User: How can a nanobody grip a patch of strands and loops where charged side chains lie among greasy ones? The target is a thioesterase from Microbacteriaceae.

Target sequence: MNSSRRPFATRWNDNDVFGHLNNTVYYTAMDTTITSWLITNGHFDIETSETLAFCVSSSCRFIEPASFPDTLEVVLRAGKVGTTSIVWALDLFRTSDGLQVAAGEFVHVFVGRDTKRPVPIPATLREAVEAELVG

Starting nanobody: EVQLVESGGGLVQAGGSLRLSCAASGRISDDYSMGWFRQAPGKERTFVARIYLSNGIQYYADSVKGRFTISRDNAKNTVYLQMNSLKPEDTAIYYCAARDNSGGYGSEDYWGQGTQVTVSS

Predicted structure:
Amino acid sequence: MNSSRRPFATRWNDNDVFGHLNNTVYYTAMDTTITSWLITNGHFDIETSETLAFCVSSSCRFIEPASFPDTLEVVLRAGKVGTTSIVWALDLFRTSDGLQVAAGEFVHVFVGRDTKRPVPIPATLREAVEAELVG
Amino acid sequence: EVQLVESGGGLVQAGGSLRLSCAASGRISDDYSMGWFRQAPGKERTFVARIYLSNGIQYYADSVKGRFTISRDNAKNTVYLQMNSLKPEDTAIYYCAARDNSGGYGSEDYWGQGTQVTVSS
Repeated sequence: MNSSRRPFATRWNDNDVFGHLNNTVYYTAMDTTITSWLITNGHFDIETSETLAFCVSSSCRFIEPASFPDTLEVVLRAGKVGTTSIVWALDLFRTSDGLQVAAGEFVHVFVGRDTKRPVPIPATLREAVEAELVG
Repeated sequence: EVQLVESGGGLVQAGGSLRLSCAASGRISDDYSMGWFRQAPGKERTFVARIYLSNGIQYYADSVKGRFTISRDNAKNTVYLQMNSLKPEDTAIYYCAARDNSGGYGSEDYWGQGTQVTVSS
């Protein structure tokens, strides 16, 4: 299947007292989608990669409510691809009727594992992002 | 400001096919989604299919997955619903809808007048 689109099943306790997904659930869905794409495509190994991606900011615009037992689909795109950073763009849809429920951004800065200082995005990752995720 | 006109409804035997069309007049941008809903007599209007114009992502109600396909013709501002393997339960008035998903505002749906689909057993 397309690795830039990931299903996210909600759980009973994801609803807050108002009967809708707690806003933090959306961030979990987005963060997991980015990390899953990186790992699945061979761009990150938690134990061995020489470069790490640190999230330096994230945001989410809530468009329509969602709640358990909704299933969401998280769609990963890239916005700006800088020298040492990527702006990830994520769109979240409720799959039962296809309504967009949220849109978010995560900014990752790539750093050296030992130095923790910014380094250029690995070339193979940049190529994959530019070929597959820049819309 | 956006007007939607459905066509292609009619009478068809179970197992048959129909193709519905929805022509949009006015300005439809890539920030819109378009879709199909249906309403059987005495029932509430229900979701059938939706397509996002920016990236072509499609969603279907479980009851129509594998049988119905939504598509668009960008050149003509037209959205289609191909309905195959029709069942009597698919009998309904089918409505085209458009929704501006640009955000920051209360979303507003635009609706067509509907087209009748009748599936005989």

Advisor: It has to cover nonpolar surface while replacing the water that buried polar groups lose. Every structure and binding outcome here is computed, not measured. Numbering is sequential along each chain, with no antibody scheme.

User: The starting nanobody is our working design. If it acquires I57V in CDR2, which way is binding predicted to move?

Advisor: Downward. The binder's Ile57 rests against the target's Val75 and Phe93, while the valine variant has no reliable docked structure. Valine is one carbon shorter and may not reach far enough.

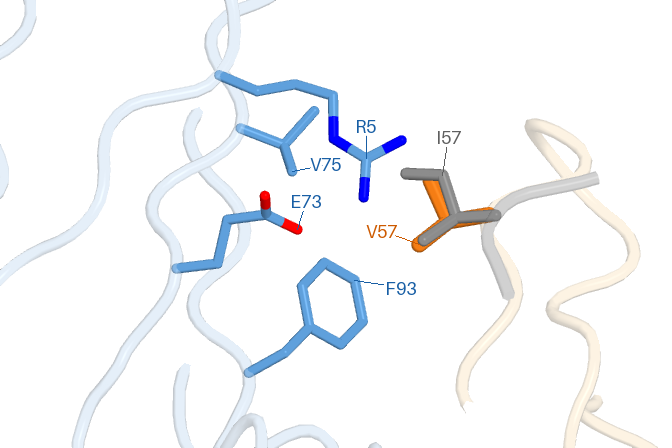
I57V near target Arg5, Glu73, Val75 and Phe93, with the old side chain gray, the new one orange and target residues blue. Throughout, dashed lines are the polar contacts of just the one model drawn; a bond that most other predictions lack is treated as absent in the text.

User: True or false: S107G in CDR3 is predicted to outperform the working design.

Advisor: False, they roughly tie. Serine and glycine both just graze the target's Glu64, so the hydroxyl appears dispensable.

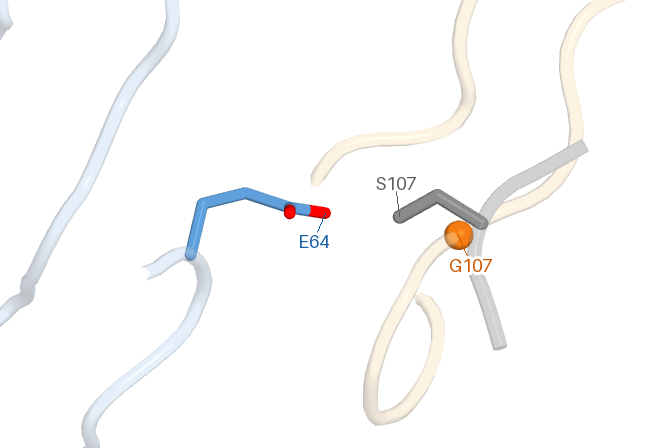
S107G beside target Glu64.

User: Does G103S, also in CDR3, compromise predicted binding?

Advisor: No, it about matches the working design. Glycine brushes the target's Arg61 and serine makes no lasting contact, so there seems little to lose.

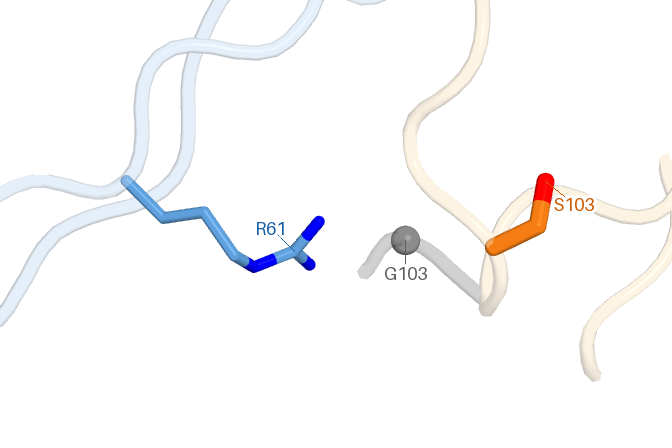
G103S beside target Arg61.

User: Is I57L predicted to be an improvement?

Advisor: No, roughly equal. Leucine keeps contact with the target's Phe93 and trades Val75 for Arg5. A differently branched hydrocarbon of the same size apparently serves as well.

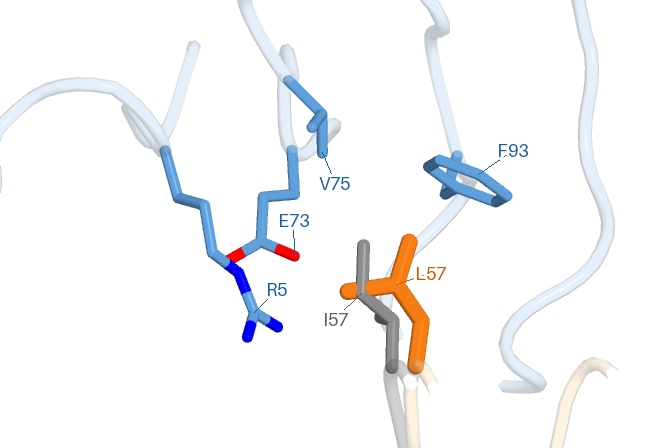
I57L with target Arg5, Glu73, Val75 and Phe93.

User: Would the CDR3 swap R99K improve our predicted hit?

Advisor: No, it is a lateral change. Like arginine, lysine forms a salt bridge with the target's Glu64 and lies against Leu99. Either long, positive side chain seems adequate.

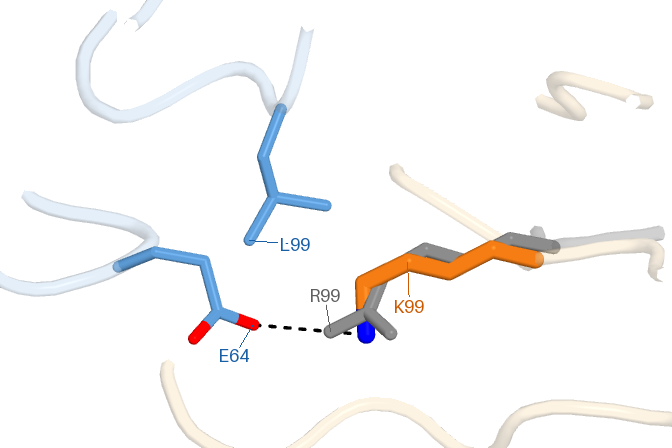
R99K with target Glu64 and Leu99.

User: Does I57Q disrupt the modelled association?

Advisor: Yes, severely. Isoleucine's packing on the target's Val75 and Phe93 gives way to an uncertain docking. Glutamine has the length, but its polar amide probably suits that greasy surface poorly.

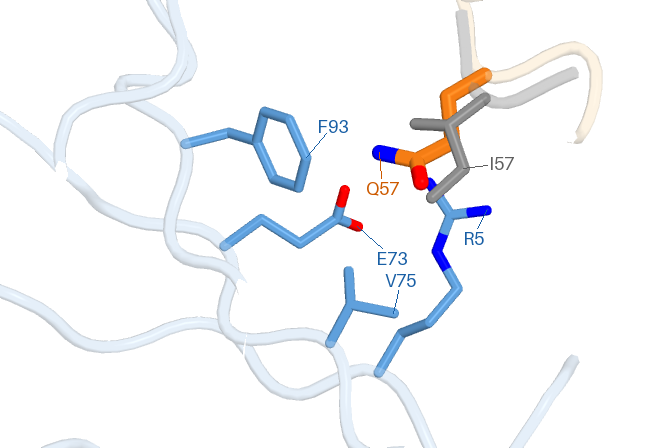
I57Q with target Arg5, Glu73, Val75 and Phe93.

User: If the working design takes R50M in CDR2, where does predicted binding go?

Advisor: Sharply downward. The binder's Arg50 hydrogen-bonds to the backbone of target Asp97 and lies along Gly98 and Leu99. With methionine, no convincing complex emerges. It is long but neutral and cannot donate that bond, which may explain the loss.

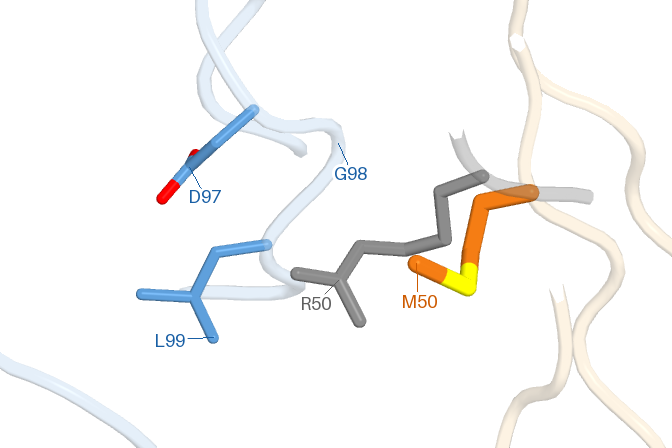
R50M with target Asp97, Gly98 and Leu99.

User: True or false: I57N is expected to beat the working design.

Advisor: False, it falls far behind, and its placement on the target is unresolved. Asparagine is both short and polar, a likely mismatch for the target's Val75 and Phe93, which isoleucine covers.

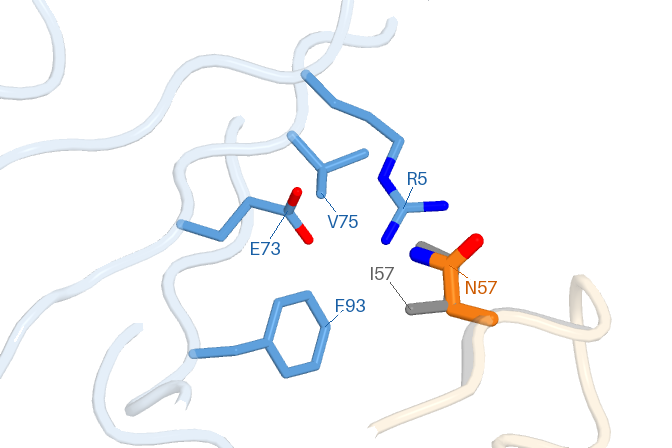
I57N laid onto the earlier design's pose, with target Arg5, Glu73, Val75 and Phe93.

User: Do R50V and R99H together compromise predicted binding?

Advisor: Yes, heavily, leaving no dependable pose. Valine cannot reproduce Arg50's bond to the target's Asp97 backbone, and mostly neutral histidine is a doubtful partner for target Glu64. This step cannot divide the blame.

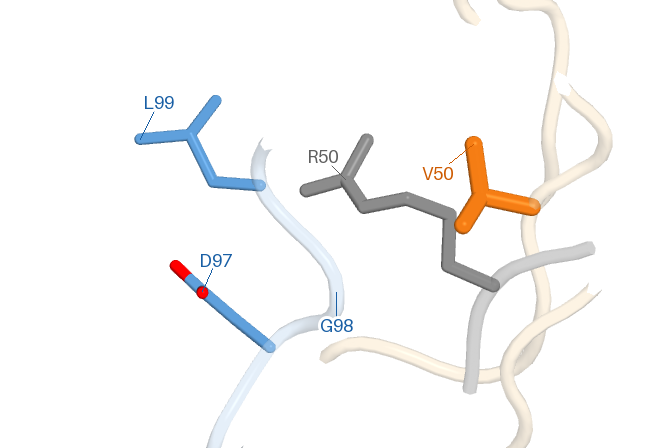
R50V with target Asp97, Gly98 and Leu99.

User: Is Q58T in CDR2 a predicted improvement?

Advisor: No, about equal. Both side chains only skim the target's Arg5, so the position looks peripheral.

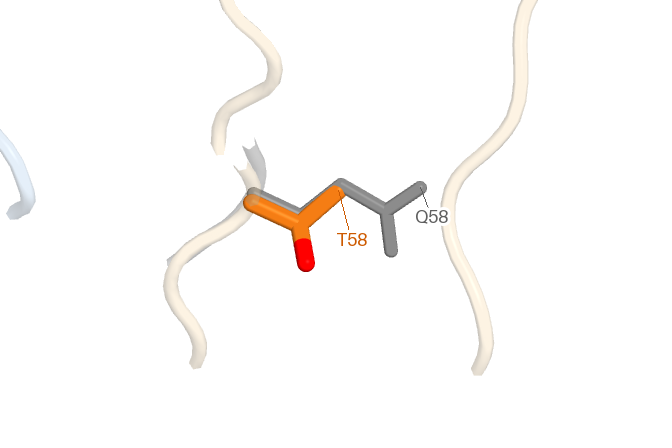
Q58T, with no target residue close enough to draw.

User: Would moving to S54R in CDR2 improve the predicted hit?

Advisor: Yes, and it becomes the working design. Serine has no stable contact, while arginine sits near the target's Arg77, a like charge that would ordinarily repel it. Elsewhere, the binder's Gly103 gains a backbone hydrogen bond to target Arg61. The benefit may be indirect, since the local contacts do not explain it.

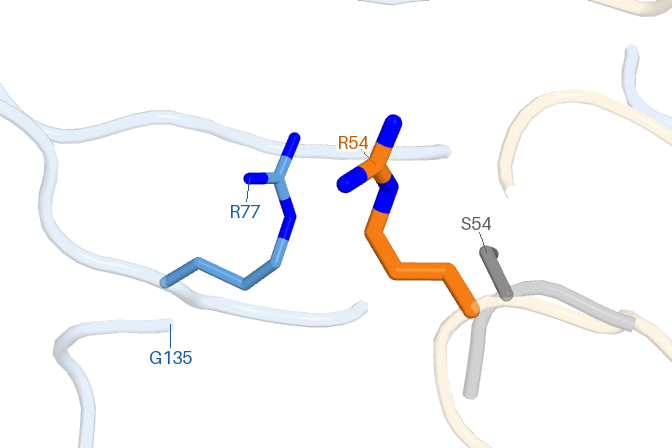
S54R with target Arg77 and Gly135.

User: Does N101V in CDR3 disrupt the predicted association?

Advisor: Yes, it weakens it. Asparagine nestles against the target's Gln100, whereas valine only grazes Gln100 and Arg61. Added packing between binder Ile57 and target Phe93 does not compensate. An amide probably suits these polar neighbours better than a branched hydrocarbon.

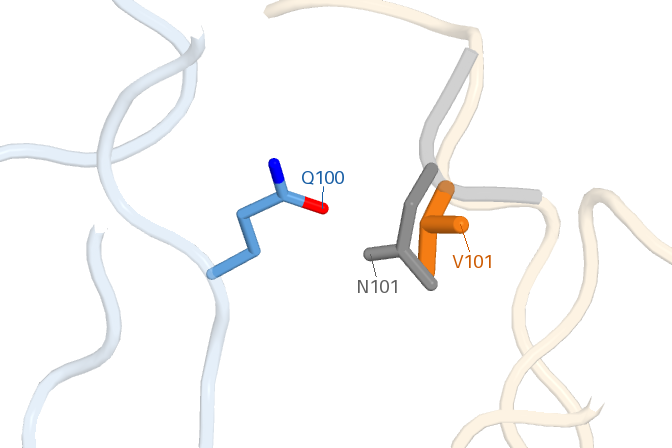
N101V beside target Gln100.

User: Suppose the working design acquires R50Q plus Y105M in CDR3. Which way does predicted binding move?

Advisor: Steeply down, with no trustworthy docking. The swaps remove the arginine that bonds to the target's Asp97 backbone and the tyrosine ring that rests on target Pro65. The result fits a need for Arg50, but neither swap is isolated.

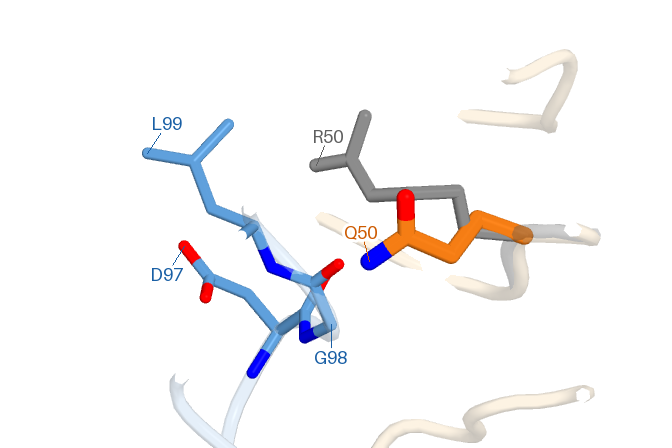
R50Q laid onto the earlier design's pose, with target Asp97, Gly98 and Leu99.

User: True or false: Y52I in CDR2 would outperform the working design in the predictions.

Advisor: True, by a wide margin, and it is carried forward. Tyrosine packs against the target's Phe93, Gly98 and Gln100 and hydrogen-bonds to the backbone of the latter two. Isoleucine keeps only Phe93. However, binder Arg54 now packs on target Arg77, and binder Asn101 hydrogen-bonds to Gln100. The smaller side chain may let its neighbours settle more favorably, outweighing the lost bonds.

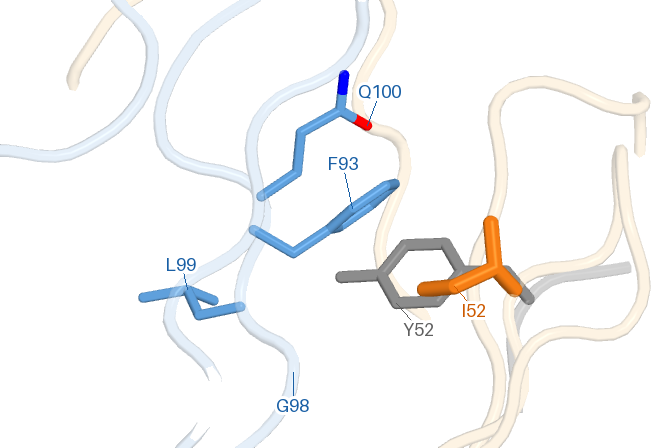
Y52I with target Phe93, Gly98, Leu99 and Gln100.

User: Does D30S in CDR1 compromise modelled binding?

Advisor: No, it stays about level. Neither residue holds a contact with the target, so removing this charge seems to matter little.

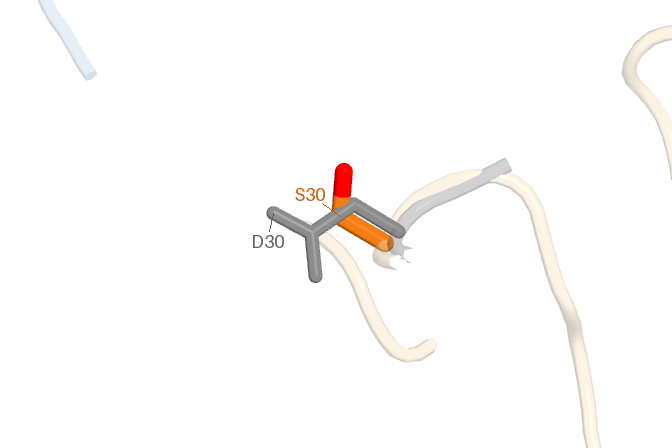
D30S, with no target residue near enough to show.

User: Is the pair I57E and Y105S predicted to improve on the working design?

Advisor: No, it is a long way backward. The binder's Ile57 now lies against target Arg5 and Val75. Glutamate gains a salt bridge to Arg5, but loses Val75 and comes near the target's negative Glu73. Serine gives up tyrosine's packing on target Pro65 and just brushes Glu64. Binder Gly103 also loses its bond to target Arg61. Either swap could be responsible, and the new salt bridge does not rescue the pair.

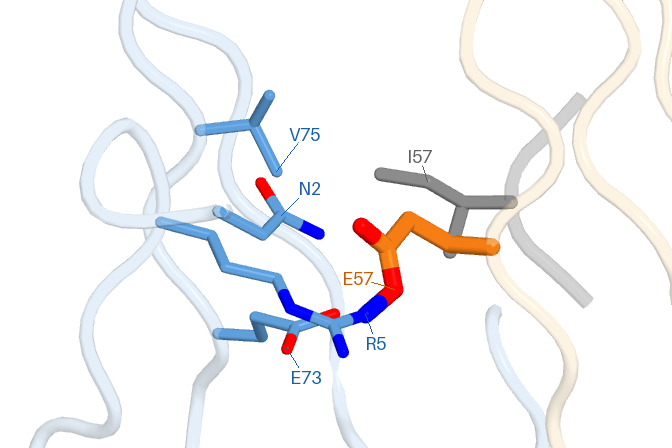
I57E with target Asn2, Arg5, Glu73 and Val75.

User: Would S29T in CDR1 with N55Y in CDR2 improve our predicted hit?

Advisor: Yes, and both enter the working design. Position 29 has no persistent contact before or after. Asn55 only skims the target's Val75, but tyrosine spreads over Met1, Ser3, Val75, Arg77, Asp91 and Phe93, hydrogen-bonding to Arg77 and Asp91. Binder Arg54 also picks up target Met1. A ring with a polar tip suits such mixed surface, so tyrosine is the likelier contributor, though this step does not separate the swaps.

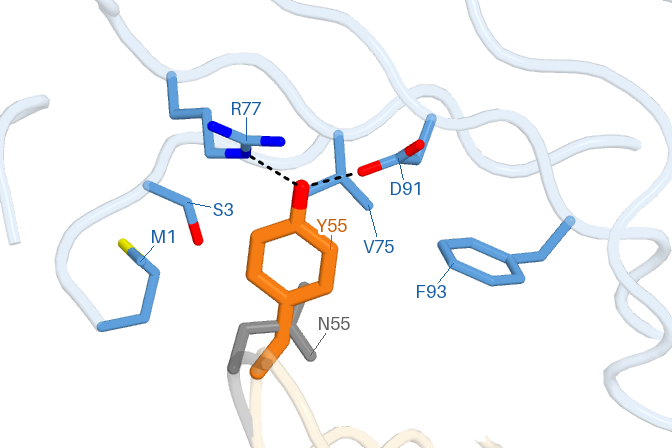
N55Y with target Met1, Ser3, Val75, Arg77, Asp91 and Phe93.

User: Does G106N in CDR3 disrupt the predicted association?

Advisor: No, it is essentially unaffected. Both residues lightly touch the target's Ile63 and Glu64, and the amide finds no new partner. Gly106 stays.

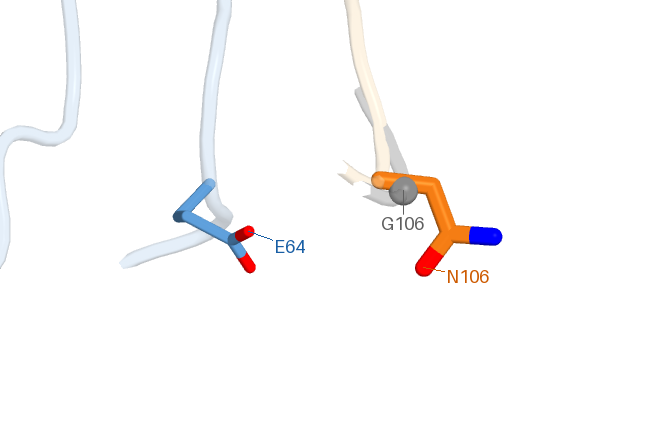
G106N beside target Glu64.

User: Which design comes out best overall?

Advisor: The one carrying S29T, Y52I, S54R and N55Y. It is predicted to bind far better than the start, with a confidently modelled interface.

Its sequence is: EVQLVESGGGLVQAGGSLRLSCAASGRITDDYSMGWFRQAPGKERTFVARIILRYGIQYYADSVKGRFTISRDNAKNTVYLQMNSLKPEDTAIYYCAARDNSGGYGSEDYWGQGTQVTVSS

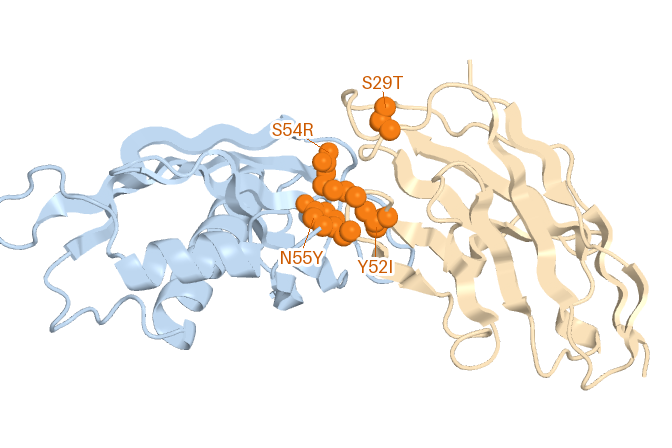
The whole final complex, with the target pale blue, the binder pale orange and side chains that differ from the start as orange spheres.

User: What does this target want from a binder?

Advisor: The predictions favor nonpolar cover for the target's Val75 and Phe93, with polar bonds around it. On the binder, that means isoleucine over tyrosine at 52 and isoleucine or leucine at 57. Tyr55, introduced only alongside Thr29, appears to bridge that patch and the target's Arg77 and Asp91. Arginine is favored over serine at 54, for unclear reasons.

Around this core, the models favor binder Arg50 against the target's Asp97 backbone, arginine or lysine at 99 facing Glu64, and Asn101 beside Gln100. Binder Phe47 packs on target Asp97, Tyr59 bonds to Glu73, Gly103 bonds through the backbone to Arg61, and Tyr105 rests on Pro65, though the value of these contacts is not isolated.

The predictions argue against shorter or polar side chains at binder position 57, replacing Arg50, and valine at 101. The swaps tried at 30, 58, 103, 106 and 107 make little predicted difference.